Researcher: The target is a cupin domain-containing protein from Arthrobacter: MDAFFRDEGNVEEERWNDPLRGNIGFRTLLGDTPGTDSFVTGTARLPVGGLLALHRHFPPETYYVLEGRGVVTVSGVEQDVAAGSSVYIRGNAIHGIRNTGSETLRFFYALAADKFDDIDYQFLEVETDTG

The starting nanobody, numbered sequentially along its chain, is: QVQLVESGGGSVQAGGSLRLSCAASGYTNDIYAMAWFRQAPGKGDERVAVILPNTDLTNYADSVKGRFTISQDNAKNTVYLQMNSLKPEDTALYYCASLDMRSNTLEYDNWGQGTQVTVSS

In silico complex, binder last:
């Protein structure tokens, strides 16, 4: 297949809403079904007070902020972002993003991977007695 | 350097209540997460509750949900664990932990010494 077309409005939002992953909605636009050659992309939104918690994954990632404002953390360094901001996140760097504004923060993301389900998201470990 | 000091432990009858405090001191501006853990005799560690101070997001172990509440004060340097409807099974050493947002790992990097809670039947 040489091309695949997807409109954001036709994709149901998936949500993570817990202290380990944060409070974030997202839509995988490319790289769900079918897979791609090295591009998993989508859009995400953080409600006011929301965040994508600190995590890491092997593929590098980029964000492009579409609306709102917030703070991106990469390897412990914080950077303010707003509409038009672009962020490069090296593979396996610990990172997250939080909404610091009074409106929804929306951003486009792209990961250098074939499929979303191939990406092993590593969040803060829940310590258990079986460790 | 963050130091964590727990207080509020003690002995109580089943059905009673206790409130634990975890005071953080030192370089606390970068605390990303605060959690309460417990270690019962002969058991491993269990994370009982967690809070992300910047967002007030909380989560609880199933064993304590509806009975325990984690909270923080306005300064965000102290977290509390309100423990209601206590059971003998809640007997444990309770200790707090924190994760600094600048850590190179996703593991709690500061640990308190703990405070003992004993619930008698």

Where does it sit?

Modeller: All structures here are computed models, and the binding outcomes are predictions drawn from them. The binder's CDR3 places L106 against target L54, H55, I94 and F123, with a backbone hydrogen bond to E125. Binder L99 and Y108 meet target L124, CDR2 covers target P19 and L51, and Y32 in CDR1 rests on target L54.

Researcher: I'll name mutations by binder position and their contacts by target residue. What does S103->A do? This CDR3 serine only grazes I94.

Modeller: It is predicted to be beneficial, and this candidate becomes the parent. Alanine makes no steady contact, while binder N104 trades its backbone hydrogen bond to R56 for packing on S75. The benefit may come from the loop settling differently.

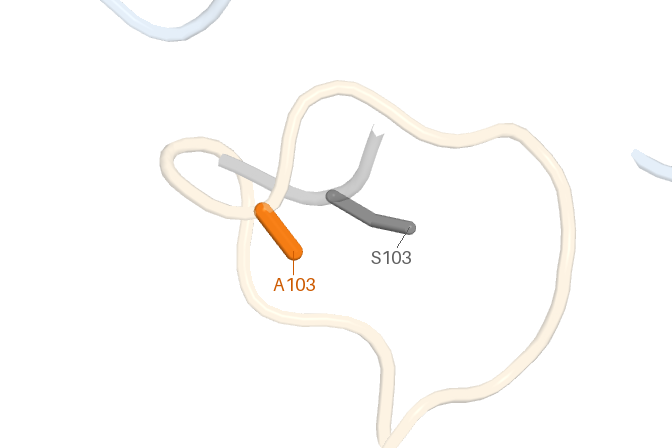
Binder mutation S103->A, with no target residue near enough to draw; close-ups show old side chains gray, new ones orange and target residues blue. These views use one predicted model apiece and draw its polar contacts as dashes; the discussion ignores those that don't recur across predictions.

Researcher: What about I31->F, P53->I and L99->H together? I31 in CDR1 and P53 in CDR2 have no steady contacts, and L99 packs on L124.

Modeller: Predicted binding is weaker. Histidine still meets L124, and the other two remain without steady partners, but binder M101 loses E78. The cost can't be assigned to one mutation.

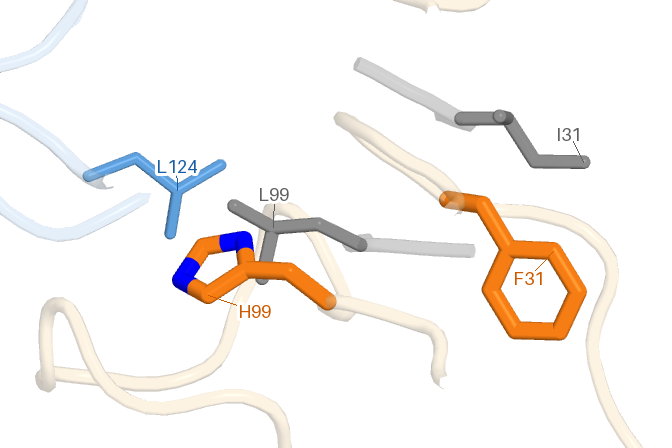
L99->H and I31->F, with target L124.

Researcher: And I31->F alone, at that non-contacting position?

Modeller: It is predicted to be strongly deleterious, leaving no reliable docking arrangement. The contacts don't explain this, or why the triple mutant suffers less.

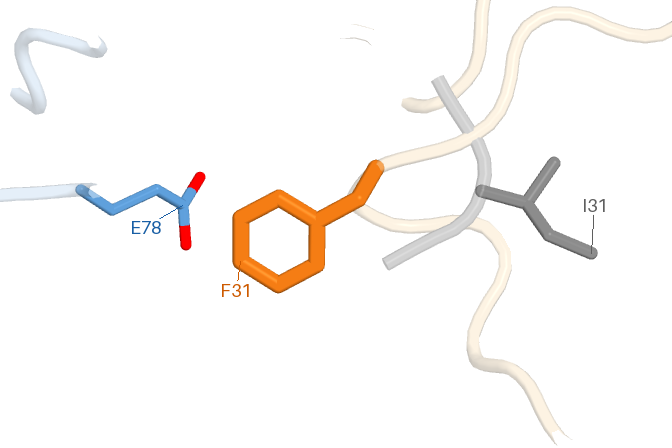
I31->F overlaid on the parent's pose, with target E78.

Researcher: Take L57->A, T105->I and Y108->W. L57 in CDR2 lies on P19 and G22, T105 in CDR3 brushes I94, and Y108 contacts L124.

Modeller: Predicted binding is far weaker, and the binder's placement becomes uncertain. Alanine may leave P19 poorly covered, though either of the larger CDR3 side chains could contribute.

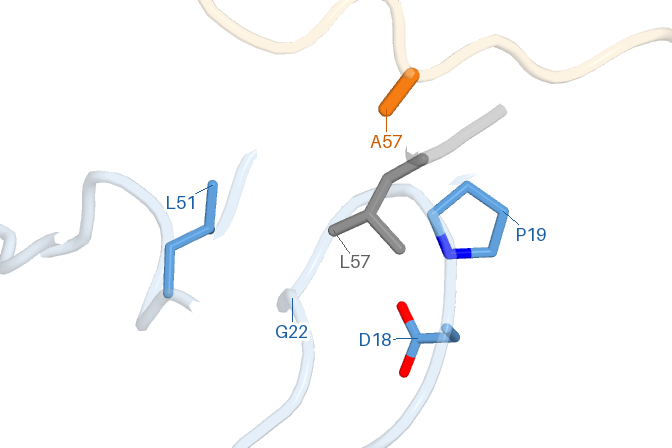
L57->A, with target D18, P19, G22 and L51.

Researcher: How do Y32->W, R102->K and L106->V fare? Y32 packs on L54 and hydrogen-bonds to its backbone. R102 in CDR3 skims G76, and L106 contacts L54, H55, R56, I94, F123 and L124.

Modeller: They are predicted to impair binding severely, with no dependable pose. Valine may be too short to fill leucine's largely hydrophobic pocket, and tryptophan lacks tyrosine's hydroxyl, but neither effect is isolated.

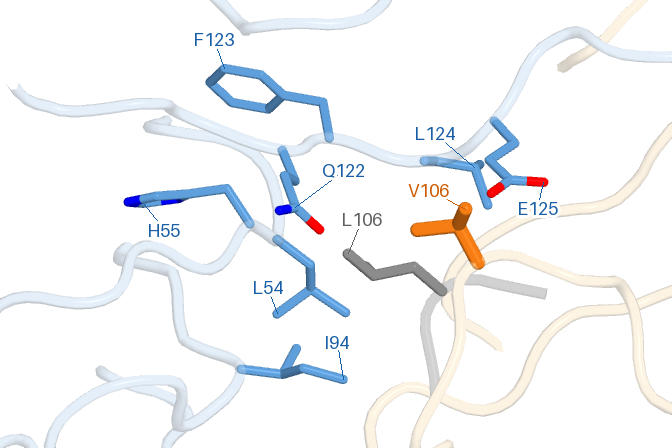
L106->V overlaid on the parent's pose, with target L54, H55, I94 and F123.

Researcher: What if L99->H is the only mutation, at the L124 contact?

Modeller: That is predicted to be deleterious. Histidine keeps L124, but the binder shifts: its T55 gains R98, while L57 leaves P19 and G22, and N104 leaves S75. A more polar ring may sit differently against leucine in this parent.

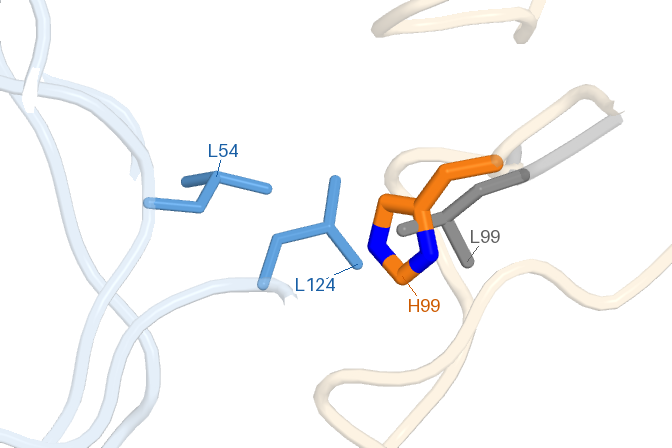
L99->H, with target L54 and L124.

Researcher: Consider Y32->L, L52->F and N104->I. Y32 holds L54, L52 in CDR2 lightly touches P19, and N104 rests on S75.

Modeller: Predicted binding is much weaker, and no convincing pose emerges. Two polar side chains disappear and CDR2 gains bulk, so lost hydrogen bonding and crowding are both plausible.

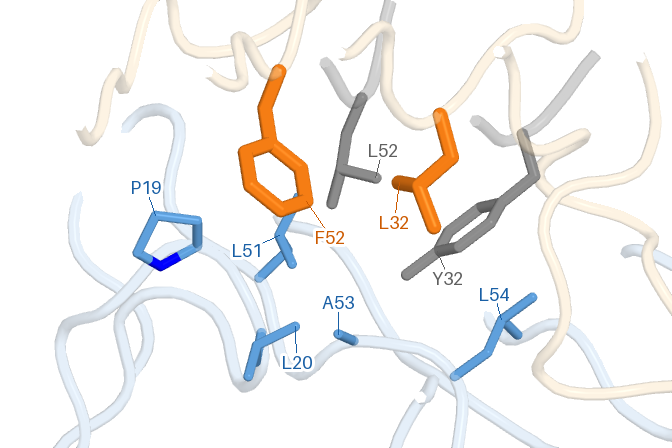
Y32->L and L52->F, with target P19, L20, L51 and L54.

Researcher: What does L57->Y do to the leucine's seat on P19 and G22?

Modeller: It is predicted to impair binding greatly. Tyrosine keeps G22 and reaches L51 but loses P19. The pose moves, and a new hydrogen bond from binder R47 to the E125 backbone doesn't compensate. The ring is probably too large for that seat.

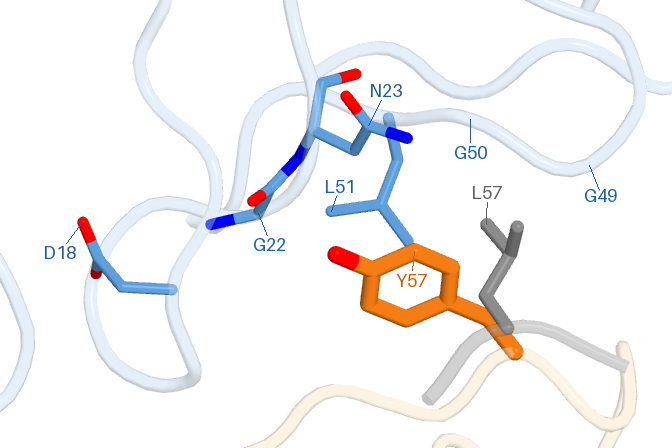
L57->Y, with the parent overlaid on the new pose and target D18, G22, N23 and L51.

Researcher: Suppose CDR3 takes L99->F, L106->Y and Y108->F. All three original residues touch L124, and L106 fills the pocket by H55 and I94.

Modeller: The combination is predicted to be highly deleterious, with no trustworthy placement. Tyrosine may overfill the pocket, although the phenylalanines could share the blame.

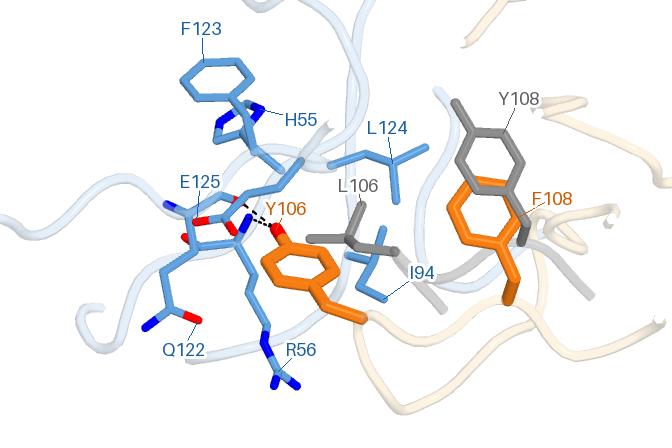
L106->Y and Y108->F, with target H55, I94, F123 and L124.

Researcher: How about N54->G, R102->G and T105->I? Binder N54 in CDR2 has no steady partner, while R102 and T105 just reach G76 and I94, respectively.

Modeller: Predicted binding is weaker. G102 still skims G76 and I105 grazes R56 and I94, but binder M101 loses E78 and N104 loses S75. The glycines may make the loops too flexible.

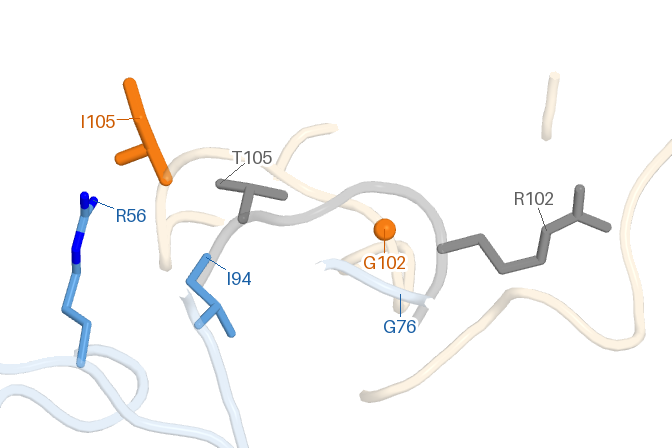
R102->G and T105->I, with target R56, G76 and I94.

Researcher: Then Y32->F, T105->I and L106->G? The old residues contact L54, the edge of I94 and the pocket, respectively.

Modeller: These are predicted to impair binding heavily, and the pose is unresolved. Glycine would leave the pocket empty, and phenylalanine removes a hydroxyl. T105->I is a weaker suspect, since the previous candidate docks with it.

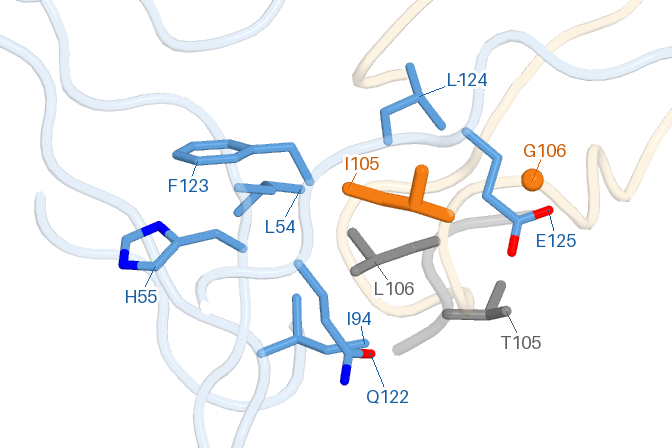
L106->G and T105->I overlaid on the parent's pose, with target L54, H55, I94 and F123.

Researcher: What happens with L52->I, R102->L and L106->R? L52 and R102 lightly touch P19 and G76, and L106 occupies the pocket.

Modeller: Predicted binding is far weaker, without a credible complex. One likely problem is putting a positive charge among hydrophobic residues and beside target R56.

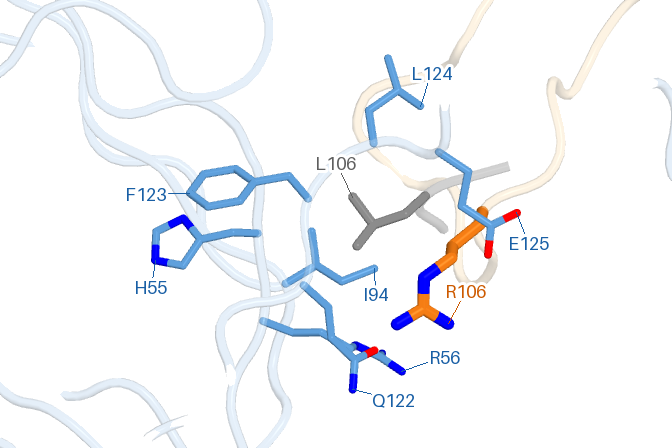
L106->R overlaid on the parent's pose, with target H55, R56, I94 and F123.

Researcher: And R102->L, T105->Y and L106->H, replacing the light G76 and I94 contacts and the pocket leucine?

Modeller: They too are predicted to be strongly deleterious, with no settled pose. Histidine's flat, polar ring may fit the pocket poorly, though the accompanying mutations prevent a firm attribution.

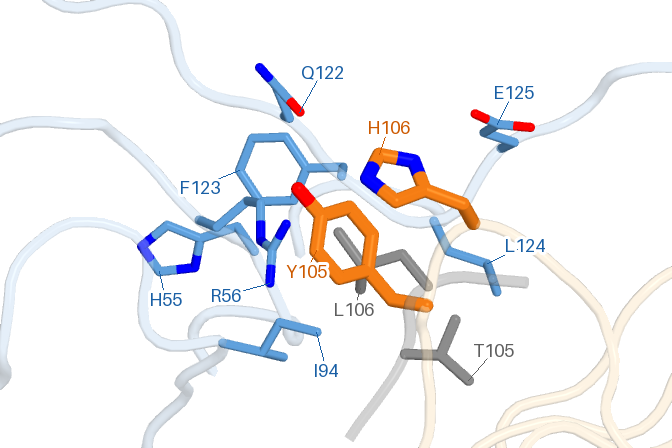
L106->H and T105->Y overlaid on the parent's pose, with target H55, R56, I94 and F123.

Researcher: Now N29->H, L99->H and Y108->W. N29 in CDR1 has no steady contact, and the other two lie against L124.

Modeller: This set is predicted to improve binding and becomes the parent. H99 and W108 both keep L124, while H29 has no steady partner. Binder M101 moves from E78 to A53, R102 gains E78, and Y32 lets go of L54 entirely. Tryptophan's broad ring may support a rearranged interface. Since L99->H alone is predicted to weaken binding, its companions evidently matter.

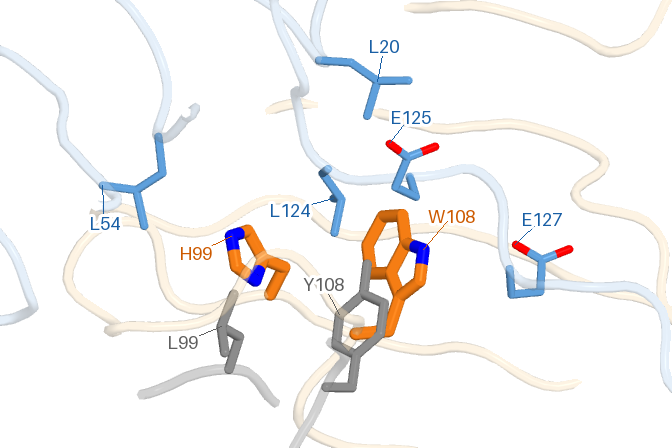
Y108->W and L99->H, with target L20, L54 and L124.

Researcher: On that parent, what about I31->F, A33->V and P53->I? I31 now contacts R98, while A33 in CDR1 and P53 have no steady partners.

Modeller: Predicted binding is stronger, and all three carry forward. F31 packs on both L51 and R98, V33 brushes P19 and L20, and I53 makes no steady contact. Binder framework D45 gains T128, while L106 loses a contact with Q122. Unlike in the earlier candidates, phenylalanine has a surface to cover, which may explain the different outcome, though its contribution isn't isolated.

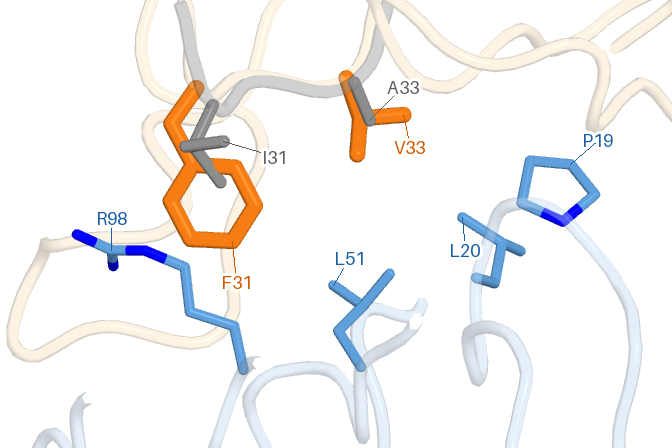
I31->F and A33->V, with target P19, L20, L51 and R98.

Researcher: How do I51->S, E107->P and W108->T compare? I51 in CDR2 grazes P19, E107 in CDR3 grazes L124, and W108 covers L124 and V126.

Modeller: They are predicted to impair binding sharply, leaving no reliable pose. Threonine offers much less hydrophobic surface, proline may distort CDR3, and serine may weaken the nanobody's own packing.

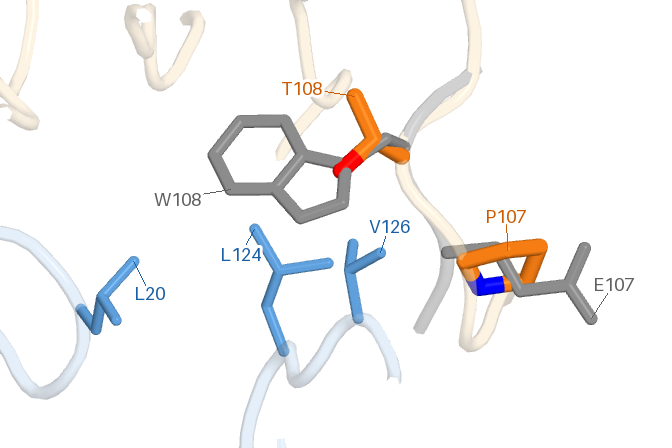
W108->T and E107->P overlaid on the parent's pose, with target L20, L124 and V126.

Researcher: Take V50->P, R102->K and L106->T. V50 in CDR2 rests on P19. R102 forms a salt bridge with E78, close to the like-charged R98, and L106 contacts L54, H55, R56, I94 and F123.

Modeller: Predicted binding is much weaker. P50 touches P19 and L20, and lysine preserves the salt bridge. T106 makes a backbone hydrogen bond with E125 but packs only on H55 and I94. An underfilled pocket is the likeliest cause, although proline could also strain its strand.

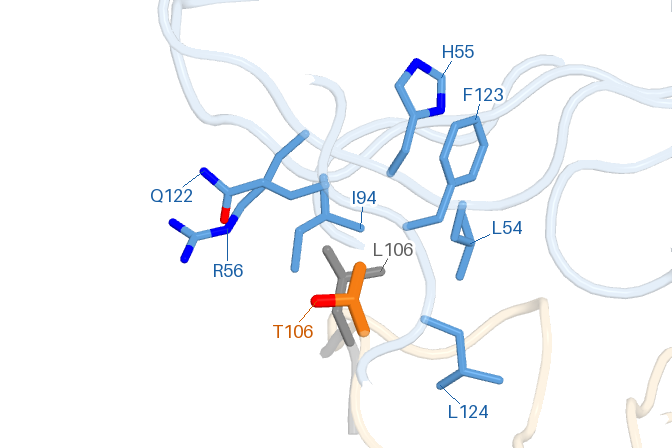
L106->T, with target L54, H55, R56, I94 and F123.

Researcher: What about L52->V, M101->L and R102->S? L52 now packs on P19 and L51, M101 on A53, and R102 pairs with E78.

Modeller: The set is predicted to be neutral, so the parent stays. V52 keeps only P19, L101 keeps A53, and S102 hydrogen-bonds to E78. Binder L57 gains N23, and D45 loses T128. Serine gives up the salt bridge but also removes the positive charge near R98, and those effects may offset each other.

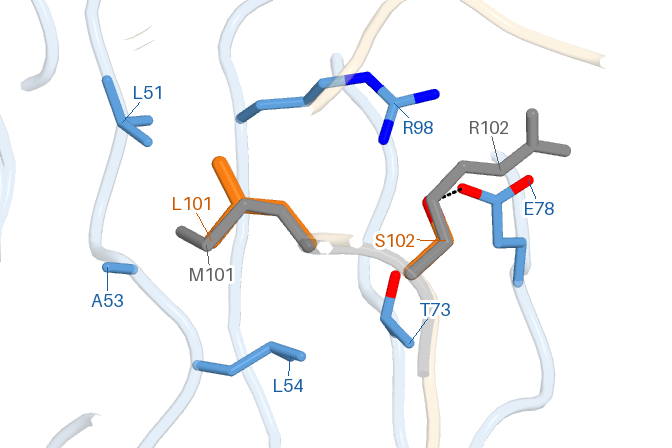
R102->S and M101->L, with target A53, E78 and R98.

Researcher: Which design comes out best overall?

Modeller: The one carrying N29->H, I31->F, A33->V, P53->I, L99->H, S103->A and Y108->W. Its modelled interface is confident, and predicted binding is far stronger than at the start.

Its sequence is: QVQLVESGGGSVQAGGSLRLSCAASGYTHDFYVMAWFRQAPGKGDERVAVILINTDLTNYADSVKGRFTISQDNAKNTVYLQMNSLKPEDTALYYCASHDMRANTLEWDNWGQGTQVTVSS

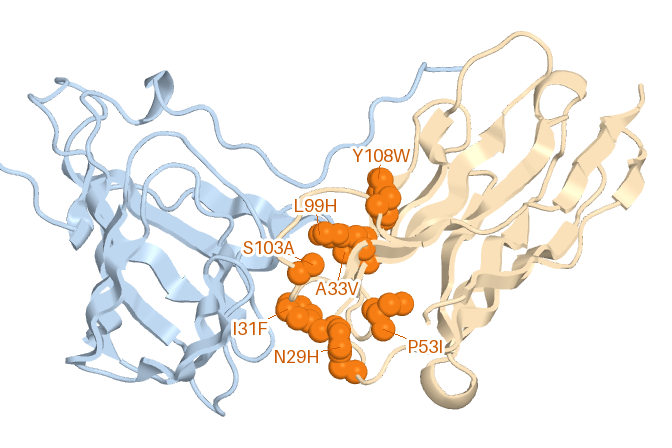
The whole final complex, with the target pale blue, the binder pale orange and side chains that differ from the start as orange spheres.

Researcher: So what does this target want from a binder?

Modeller: The predictions favor leucine at binder position 106, in the pocket formed by target L54, H55, R56, I94 and F123. Every candidate replacing it fares far worse, though always alongside other mutations. They also favor medium-sized aliphatic residues at binder 50, 52 and 57 around target P19, and a broad aromatic at 108 over target L124 and V126, with framework F37 also covering V126.

Binder 101 suits methionine or leucine against target A53, and 102 suits a polar partner for target E78, not necessarily a charged one. Binder F31, on target L51 and R98, and H99, on target L124, are favored only in combination with other mutations. The predictions argue against tyrosine at 57 and, less directly, against glycines or prolines in the contact loops, a small side chain at 108, and shrinking, enlarging or charging the side chain at 106.